Target, diphthamide biosynthesis protein 3: MSTYDQIEIEDMTFHPDSQMFTYPCPCGDRFQILLDDMFDGEAIAVCPSCSLMIDVIFEKEDLDEYYEEAGIAPPQPIAAAA

Starting antibody Fv: VH: QVQLVQSGAEVKKPGSSVKVSCKASGGTLSDGTLSWVRQAPGQGLEWMGWILPGFGITNYAQKFQGRVIITADESSNTAYMELNSLKSEDTAVYYCAKGIITIDDTGHDEYYQALGIWGQGTMVTVSS VL: DIVLTQTPLSLPVSLGDQASISCRSSQSAVDEFGNNDFHWYLQKPGQSPKLLIYKISNRFSGVPDRFSGSGSGTDFTLKISRVEAEDLGVYFCSQVGEKNTITFGAGTKLELK

Predicted complex (target, then binder):
Amino acid sequence: MSTYDQIEIEDMTFHPDSQMFTYPCPCGDRFQILLDDMFDGEAIAVCPSCSLMIDVIFEKEDLDEYYEEAGIAPPQPIAAAA
Amino acid sequence: QVQLVQSGAEVKKPGSSVKVSCKASGGTLSDGTLSWVRQAPGQGLEWMGWILPGFGITNYAQKFQGRVIITADESSNTAYMELNSLKSEDTAVYYCAKGIITIDDTGHDEYYQALGIWGQGTMVTVSS
Amino acid sequence: DIVLTQTPLSLPVSLGDQASISCRSSQSAVDEFGNNDFHWYLQKPGQSPKLLIYKISNRFSGVPDRFSGSGSGTDFTLKISRVEAEDLGVYFCSQVGEKNTITFGAGTKLELK
């Protein structure tokens, strides 16, 4: 399914408490994408009400400031049988 | 400023269908959602559904699911609401309405289901 | 489903009175991002409804400052500081629910004593 638009990460609203980025949807809800999902390579934010999609434009290095703002570290691999 | 002009009053028999039109002028129908709201005589407002024009995405109130069809024609800047299997309790004024759009501090549009622009209403009378 | 309970259903006033209309919701109007999906409308006799207040307390364009909205969670109030003749009509509260569904209250008729 094609995306509705391409939105730069700095134009998204970041919510540190939920580690979620949002952007206004024309339906009146918001596109949503999790910081951790973006770290894992996801760039598609989806509106939960109407299922429209946007591409979020970012570099992986851009995510560092959002992890810092949320007061958390990026995901780390869990050591096998550690 | 967007203005919404609706089609004229209709008298229908039970079991038939009605299709009400809502033409936008002074702006595009396709900016945000358009809702249909009805009001039976002496009663309150009842939301029926909305359409996001251009995408053809609709959302219907559960009460009307299966009986209402909301469509839009972008080339004529007109939305339609069709209500099937009419009953006497469907006698009402039917309104189209659009949610407001605001501009935030950074210049981006924000869309609300706060209905700021209303058509003049269309009386539909269902009588046996 | 959201249920909105408006009180009173009828509010007789004299011109110049302060009026207060309450609306109670079965579900919080504030979403997980802090957005407030609660609104007020006025329908004057023989007219289409008109938006008065959006997002609990924001006056829509052209609405006089004698109208104010307040509330949080499930309890909301519309106040008119000095009722004028043009304010007479039926007031509806409204809340947006899951998947941008819209619910209206039953209405409060503001009328002269």

The site centres on the target's C25–P26–C27–G28 stretch, with S49, C50 and L52 nearby and a strand surface that includes H15, M20 and T22. Antibody residues carry H: or L: for the heavy or light chain, and unprefixed residues are the target's. Numbering is sequential along each chain.

Every structure and outcome here is a model's prediction, and none is a laboratory measurement. Each mutant is made from and compared with the baseline, the best design so far.

Problem: H:L52 in CDR-H2 packs against P26, C27 and L52. What would you expect H:L52K to do to binding?

Solution: Probably weaken it greatly. The model finds no convincing placement for the complex, likely because a charged lysine is costly to bury against this nonpolar patch.

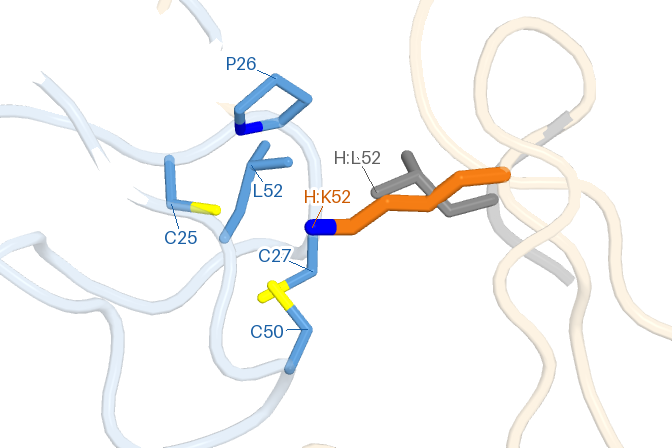
H:L52K near C25, P26, C27, C50 and L52, with the old side chain gray, the new one orange and the target blue. These views use one predicted model apiece and draw its polar contacts as dashes; the discussion ignores those that don't recur across predictions.

Problem: L:K99 in CDR-L3 rests against S49. Does L:K99H favour or disfavour binding?

Solution: It is predicted to do neither. Histidine keeps S49 and adds a hydrogen bond to the P48 backbone, which may only repay the cost of displacing water. The baseline stands.

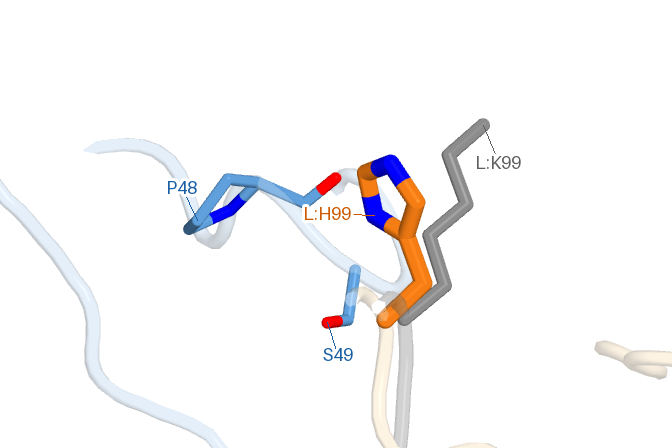
L:K99H beside P48 and S49.

Problem: H:Y112 in CDR-H3 has no lasting target contact, and L:E32 in CDR-L1 grazes Q32. Would H:Y112H with L:E32Q be worth keeping?

Solution: Yes, predicted binding improves, and the pair joins the baseline. H:H112 still makes no lasting contact, and L:Q32 only brushes M20 and Q32. Meanwhile H:W50 loses its packing on C27, H:E110 on P24 and L:K99 on S49. These contacts do not explain the gain. Removing a negative charge may suit this acidic target, but neither mutation is tested alone.

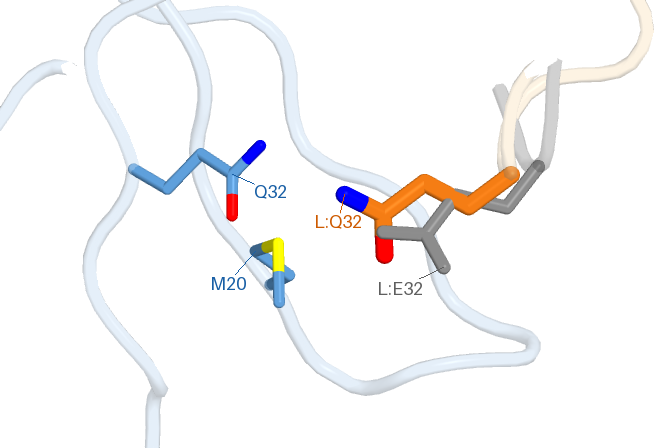
L:E32Q beside M20 and Q32.

Problem: H:T28 in CDR-H1 makes no steady contact with the target. Can H:T28S out-bind the baseline?

Solution: No, the prediction is a tie. Serine also stays clear, so the missing methyl group probably matters little. L:K99 returns to S49, but the mutant is not kept.

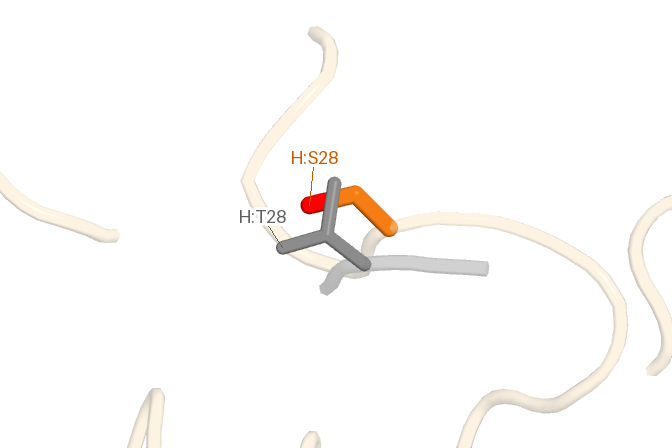
H:T28S, with no target residue close enough to draw.

Problem: H:F55 in CDR-H2 lies against Y4 and L52, and L:F33 in CDR-L1 covers H15, M20 and T22. How would you expect H:F55Y with L:F33K to affect binding?

Solution: They probably weaken it. Tyrosine preserves the Y4 and L52 contacts, whereas lysine fails to settle on the target. Uncovering the strand surface is the likelier cause, though the paired change leaves that unproven.

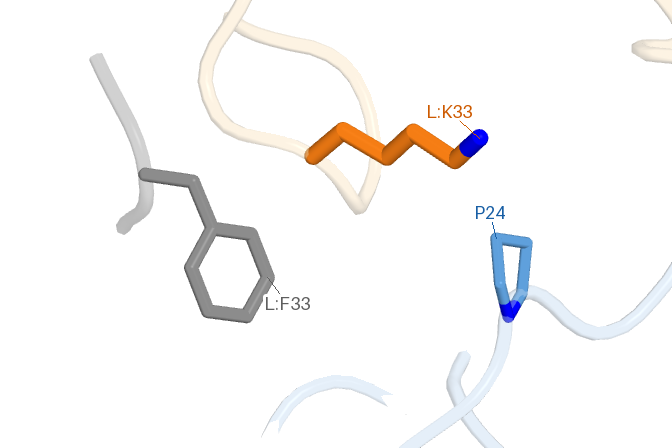
L:F33K with P24, the old binder laid onto the new pose.

Problem: H:L52 now touches P26 and C27. Is H:L52Q favourable or unfavourable for binding?

Solution: Unfavourable, the model predicts. Glutamine holds only P26, and the return of H:W50 to C27 and L:K99 to S49 does not compensate. With neutral glutamine and charged lysine both losing, this position appears to need a nonpolar side chain.

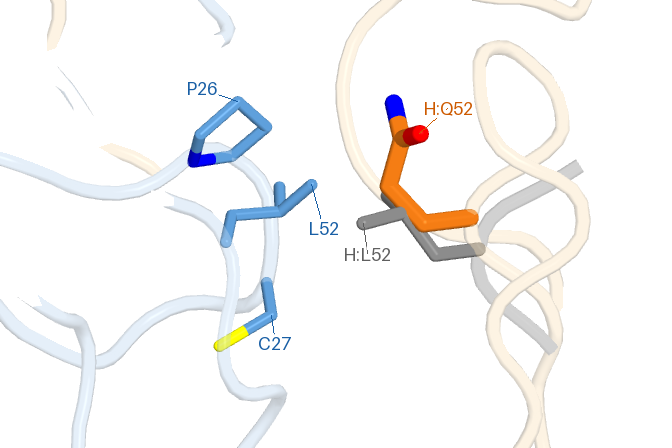
H:L52Q near P26, C27 and L52.

Problem: H:Y111 in CDR-H3 sits against C25 and P26, while L:F33 covers H15, M20 and T22. Would H:Y111L with L:F33L be worth adopting?

Solution: No, computed binding declines. H:L111 touches G28 instead of C25 and P26, and L:L33 keeps H15 and T22 but loses M20. L:K99 regains S49. Leucine may cover less surface than either ring, but the blame cannot be assigned to one mutation.

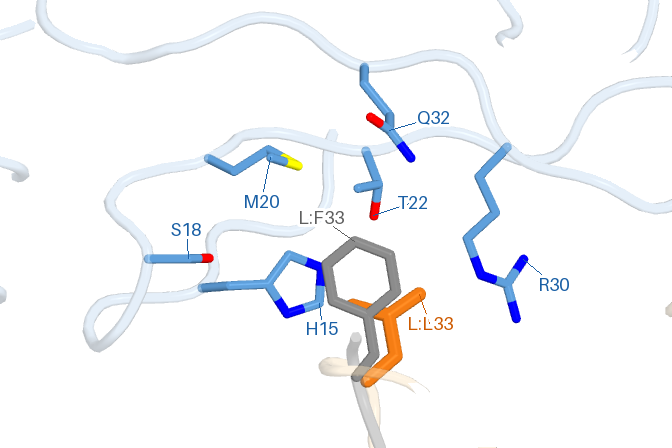
L:F33L among H15, S18, M20, T22, R30 and Q32.

Problem: H:T106 in CDR-H3 has no stable hold on the target. Can H:T106K outdo the baseline?

Solution: Yes, it is predicted to bind better and is carried forward. Lysine hydrogen-bonds to the E10 backbone and packs against D11 and M12, while L:K99 recovers S49. Its length probably bridges a gap that threonine cannot, and its positive charge should suit the acidic E10 and D11.

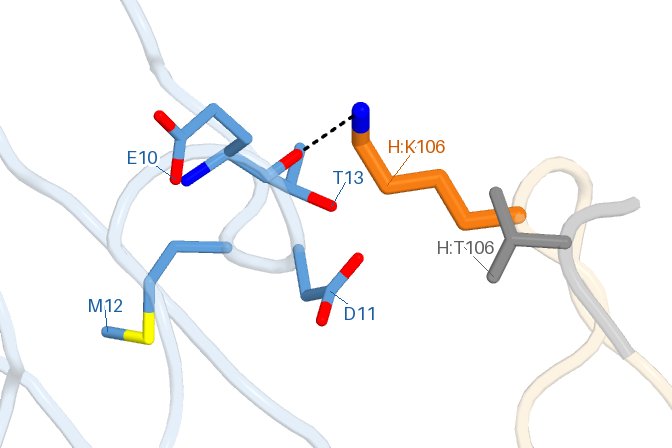
H:T106K beside E10, D11, M12 and T13.

Problem: L:I56 in CDR-L2 forms no lasting target contact. What, if anything, would you expect L:I56A to do to binding?

Solution: Probably nothing. Alanine is equally uninvolved, which suggests that bulk here is unimportant to the interface. The baseline is unchanged.

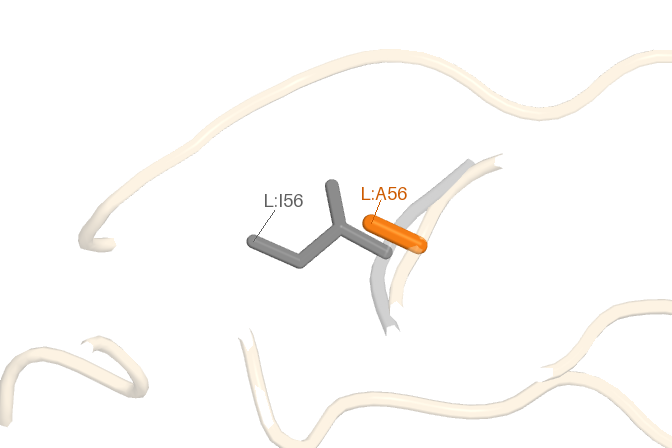
L:I56A, with no target residue near enough to show.

Problem: H:Y111 still leans on C25 and P26. Does H:Y111G help or hinder binding?

Solution: It hinders predicted binding. Glycine merely grazes G28, and L:N100 loses its packing there. H:L52 gains C27 and H:K106 a hydrogen bond to the M12 backbone, without making up the loss. Both glycine and the earlier leucine give up C25 and P26, so the ring's packing probably matters, although glycine may also loosen the loop.

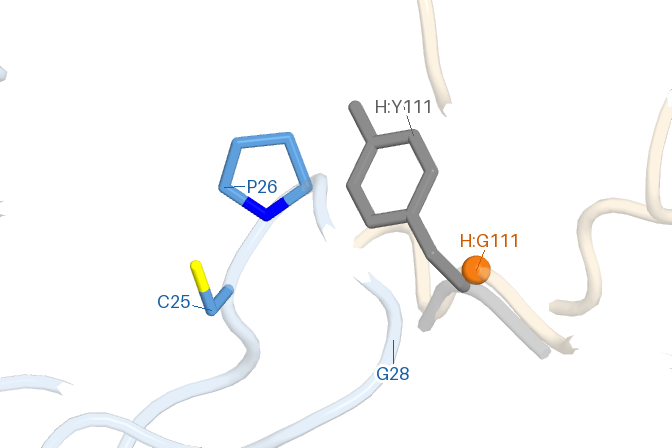
H:Y111G near C25, P26 and G28.

Problem: L:F33 lies across H15, M20 and T22. If L:F33I were adopted, would it be worth keeping?

Solution: Not especially, since modelled binding barely changes, and phenylalanine stays. Isoleucine keeps H15 and T22 and trades M20 for R30. Elsewhere, H:L52 gains C27 and L:N100 loses G28. Nonpolar bulk seems sufficient here, which hints that H:Y111L is the costlier half of the earlier leucine pair.

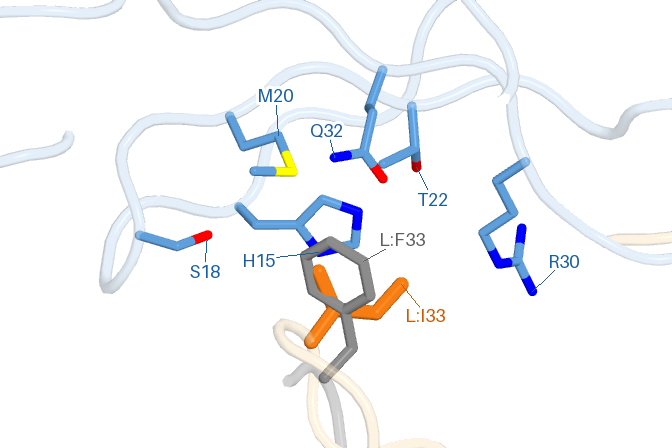
L:F33I among H15, S18, M20, T22, R30 and Q32.

Problem: L:K55 in CDR-L2 sits near the similarly charged R30, and L:K99 now touches S49 and hydrogen-bonds to the P48 backbone. Can L:K55R with L:K99R beat the baseline?

Solution: No, they tie in the prediction and are set aside. L:R55 still faces R30, L:R99 keeps S49 without the hydrogen bond, and H:L52 picks up C27. Both mutations conserve charge, which may be why little changes.

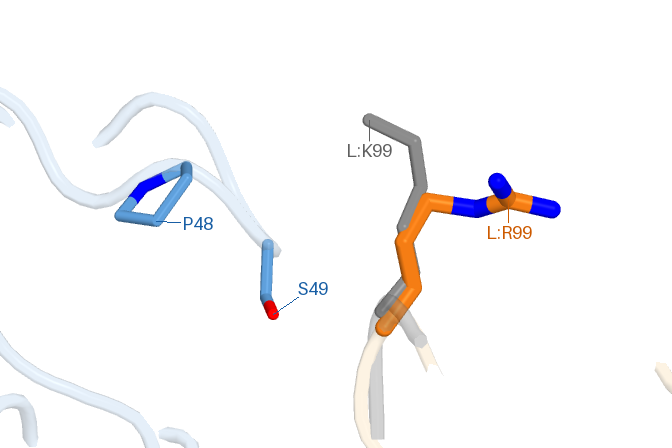
L:K99R beside P48 and S49.

Problem: H:I57 in CDR-H2 contacts C50 and L52. What effect on binding would you expect from H:I57T?

Solution: Probably none, so isoleucine stays. Threonine retains C50 and loses L52. Its similar branched shape may be enough, suggesting that this position tolerates polarity better than H:L52 does.

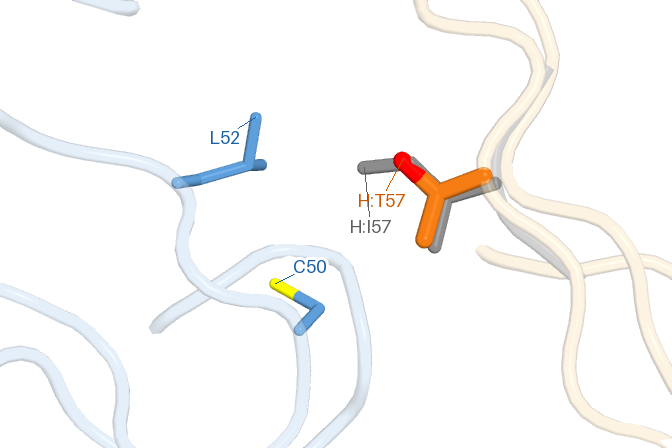
H:I57T near C50 and L52.

Problem: H:D104 in CDR-H3 just brushes P24. Does H:D104N favour or disfavour binding?

Solution: Neither, according to the model, and it is not kept. Asparagine brushes P24 in the same way, while H:L52 gains C27. Removing a negative charge is apparently no general route to improvement against this acidic target.

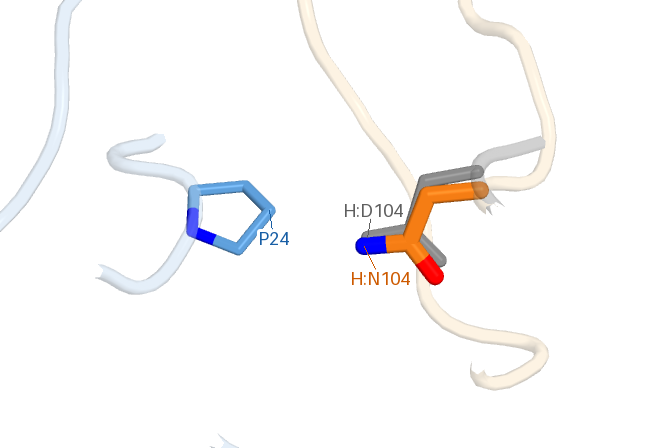
H:D104N beside P24.

Problem: L:N100 in CDR-L3 packs against C27 and G28 and hydrogen-bonds to the C27 backbone. Would L:N100Q be worth keeping?

Solution: Yes, binding is predicted to improve, and this mutant becomes the baseline. Glutamine gives up the hydrogen bond but extends the packing from C27 and G28 to D29, while H:I57 loses C50. The extra methylene plausibly lets it lie along more of the target, outweighing the lost bond.

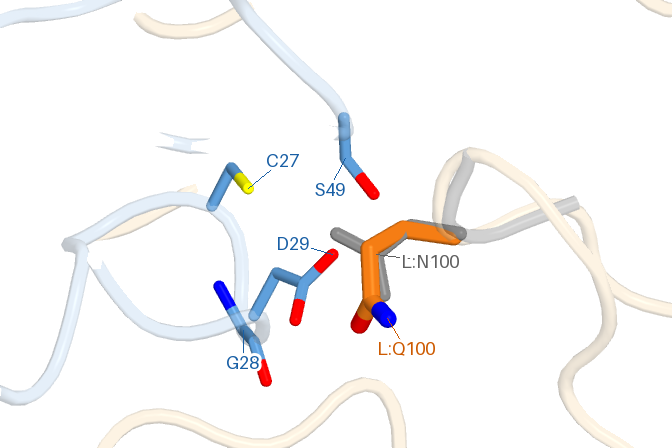
L:N100Q near C27, G28, D29 and S49.

Problem: H:F55 rests on Y4 and L52. Can H:F55V out-bind the baseline?

Solution: No, it is computed to draw level, so phenylalanine stays. Valine reaches both residues, as tyrosine does in the earlier pair. Modest nonpolar contact seems to be enough here.

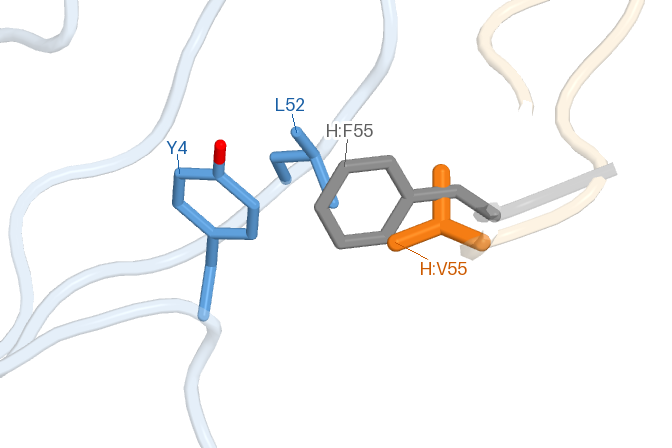
H:F55V beside Y4 and L52.

Problem: H:E110 in CDR-H3 lightly touches P24 and R30. What would you expect H:E110W to do to binding?

Solution: Probably weaken it, so it is dropped. Tryptophan packs against P24 and R30, H:I57 regains C50, and L:N35 hydrogen-bonds to R30. However, H:K106 loses its packing on D11, and H:H108 its hydrogen bond to the D11 backbone. The large ring may shift the loop away from D11, and any attraction between glutamate and R30 is also gone.

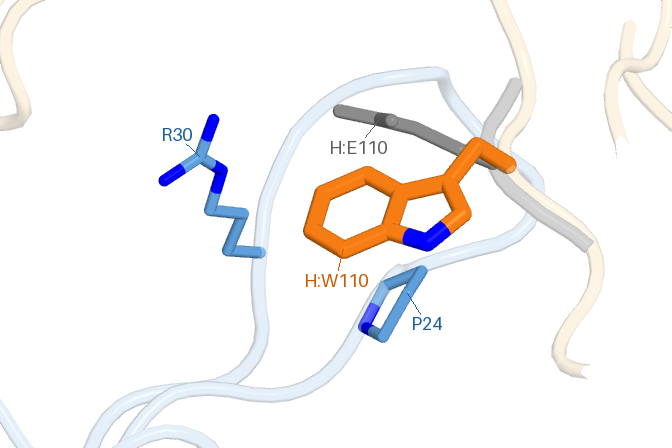
H:E110W near P24 and R30.

The best design carries H:Y112H, L:E32Q, H:T106K and L:N100Q. Its interface is modelled with confidence, and its predicted binding is far better than at the start.

Final sequence: VH: QVQLVQSGAEVKKPGSSVKVSCKASGGTLSDGTLSWVRQAPGQGLEWMGWILPGFGITNYAQKFQGRVIITADESSNTAYMELNSLKSEDTAVYYCAKGIITIDDKGHDEYHQALGIWGQGTMVTVSS VL: DIVLTQTPLSLPVSLGDQASISCRSSQSAVDQFGNNDFHWYLQKPGQSPKLLIYKISNRFSGVPDRFSGSGSGTDFTLKISRVEAEDLGVYFCSQVGEKQTITFGAGTKLELK

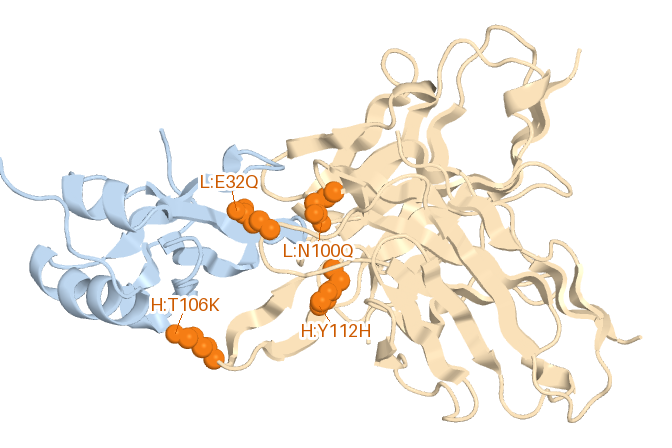
The final complex, with the target pale blue, the binder pale orange and side chains that differ from the start as orange spheres.

The predictions favour a binder that closely surrounds C25 through D29. That means nonpolar leucine at H:52 against P26 and L52, an aromatic ring at H:111 against C25 and P26, and glutamine's reach at L:100 along C27, G28 and D29. H:T33 and H:W50 also pack against C27, and H:Q113 hydrogen-bonds to its backbone, though none of these is varied.

Beyond this core, the predictions favour a long, positive lysine at H:106 reaching E10, D11 and M12, with H:H108 also holding D11. Phenylalanine or isoleucine serves at L:33 over H15 and T22, and H:55, H:57 and L:99 accept some variation. H:Y112H and L:E32Q are supported only as a pair. The changes to avoid are polar or charged residues at H:52, loss of the ring at H:111, tryptophan at H:110 and, less certainly, lysine at L:33.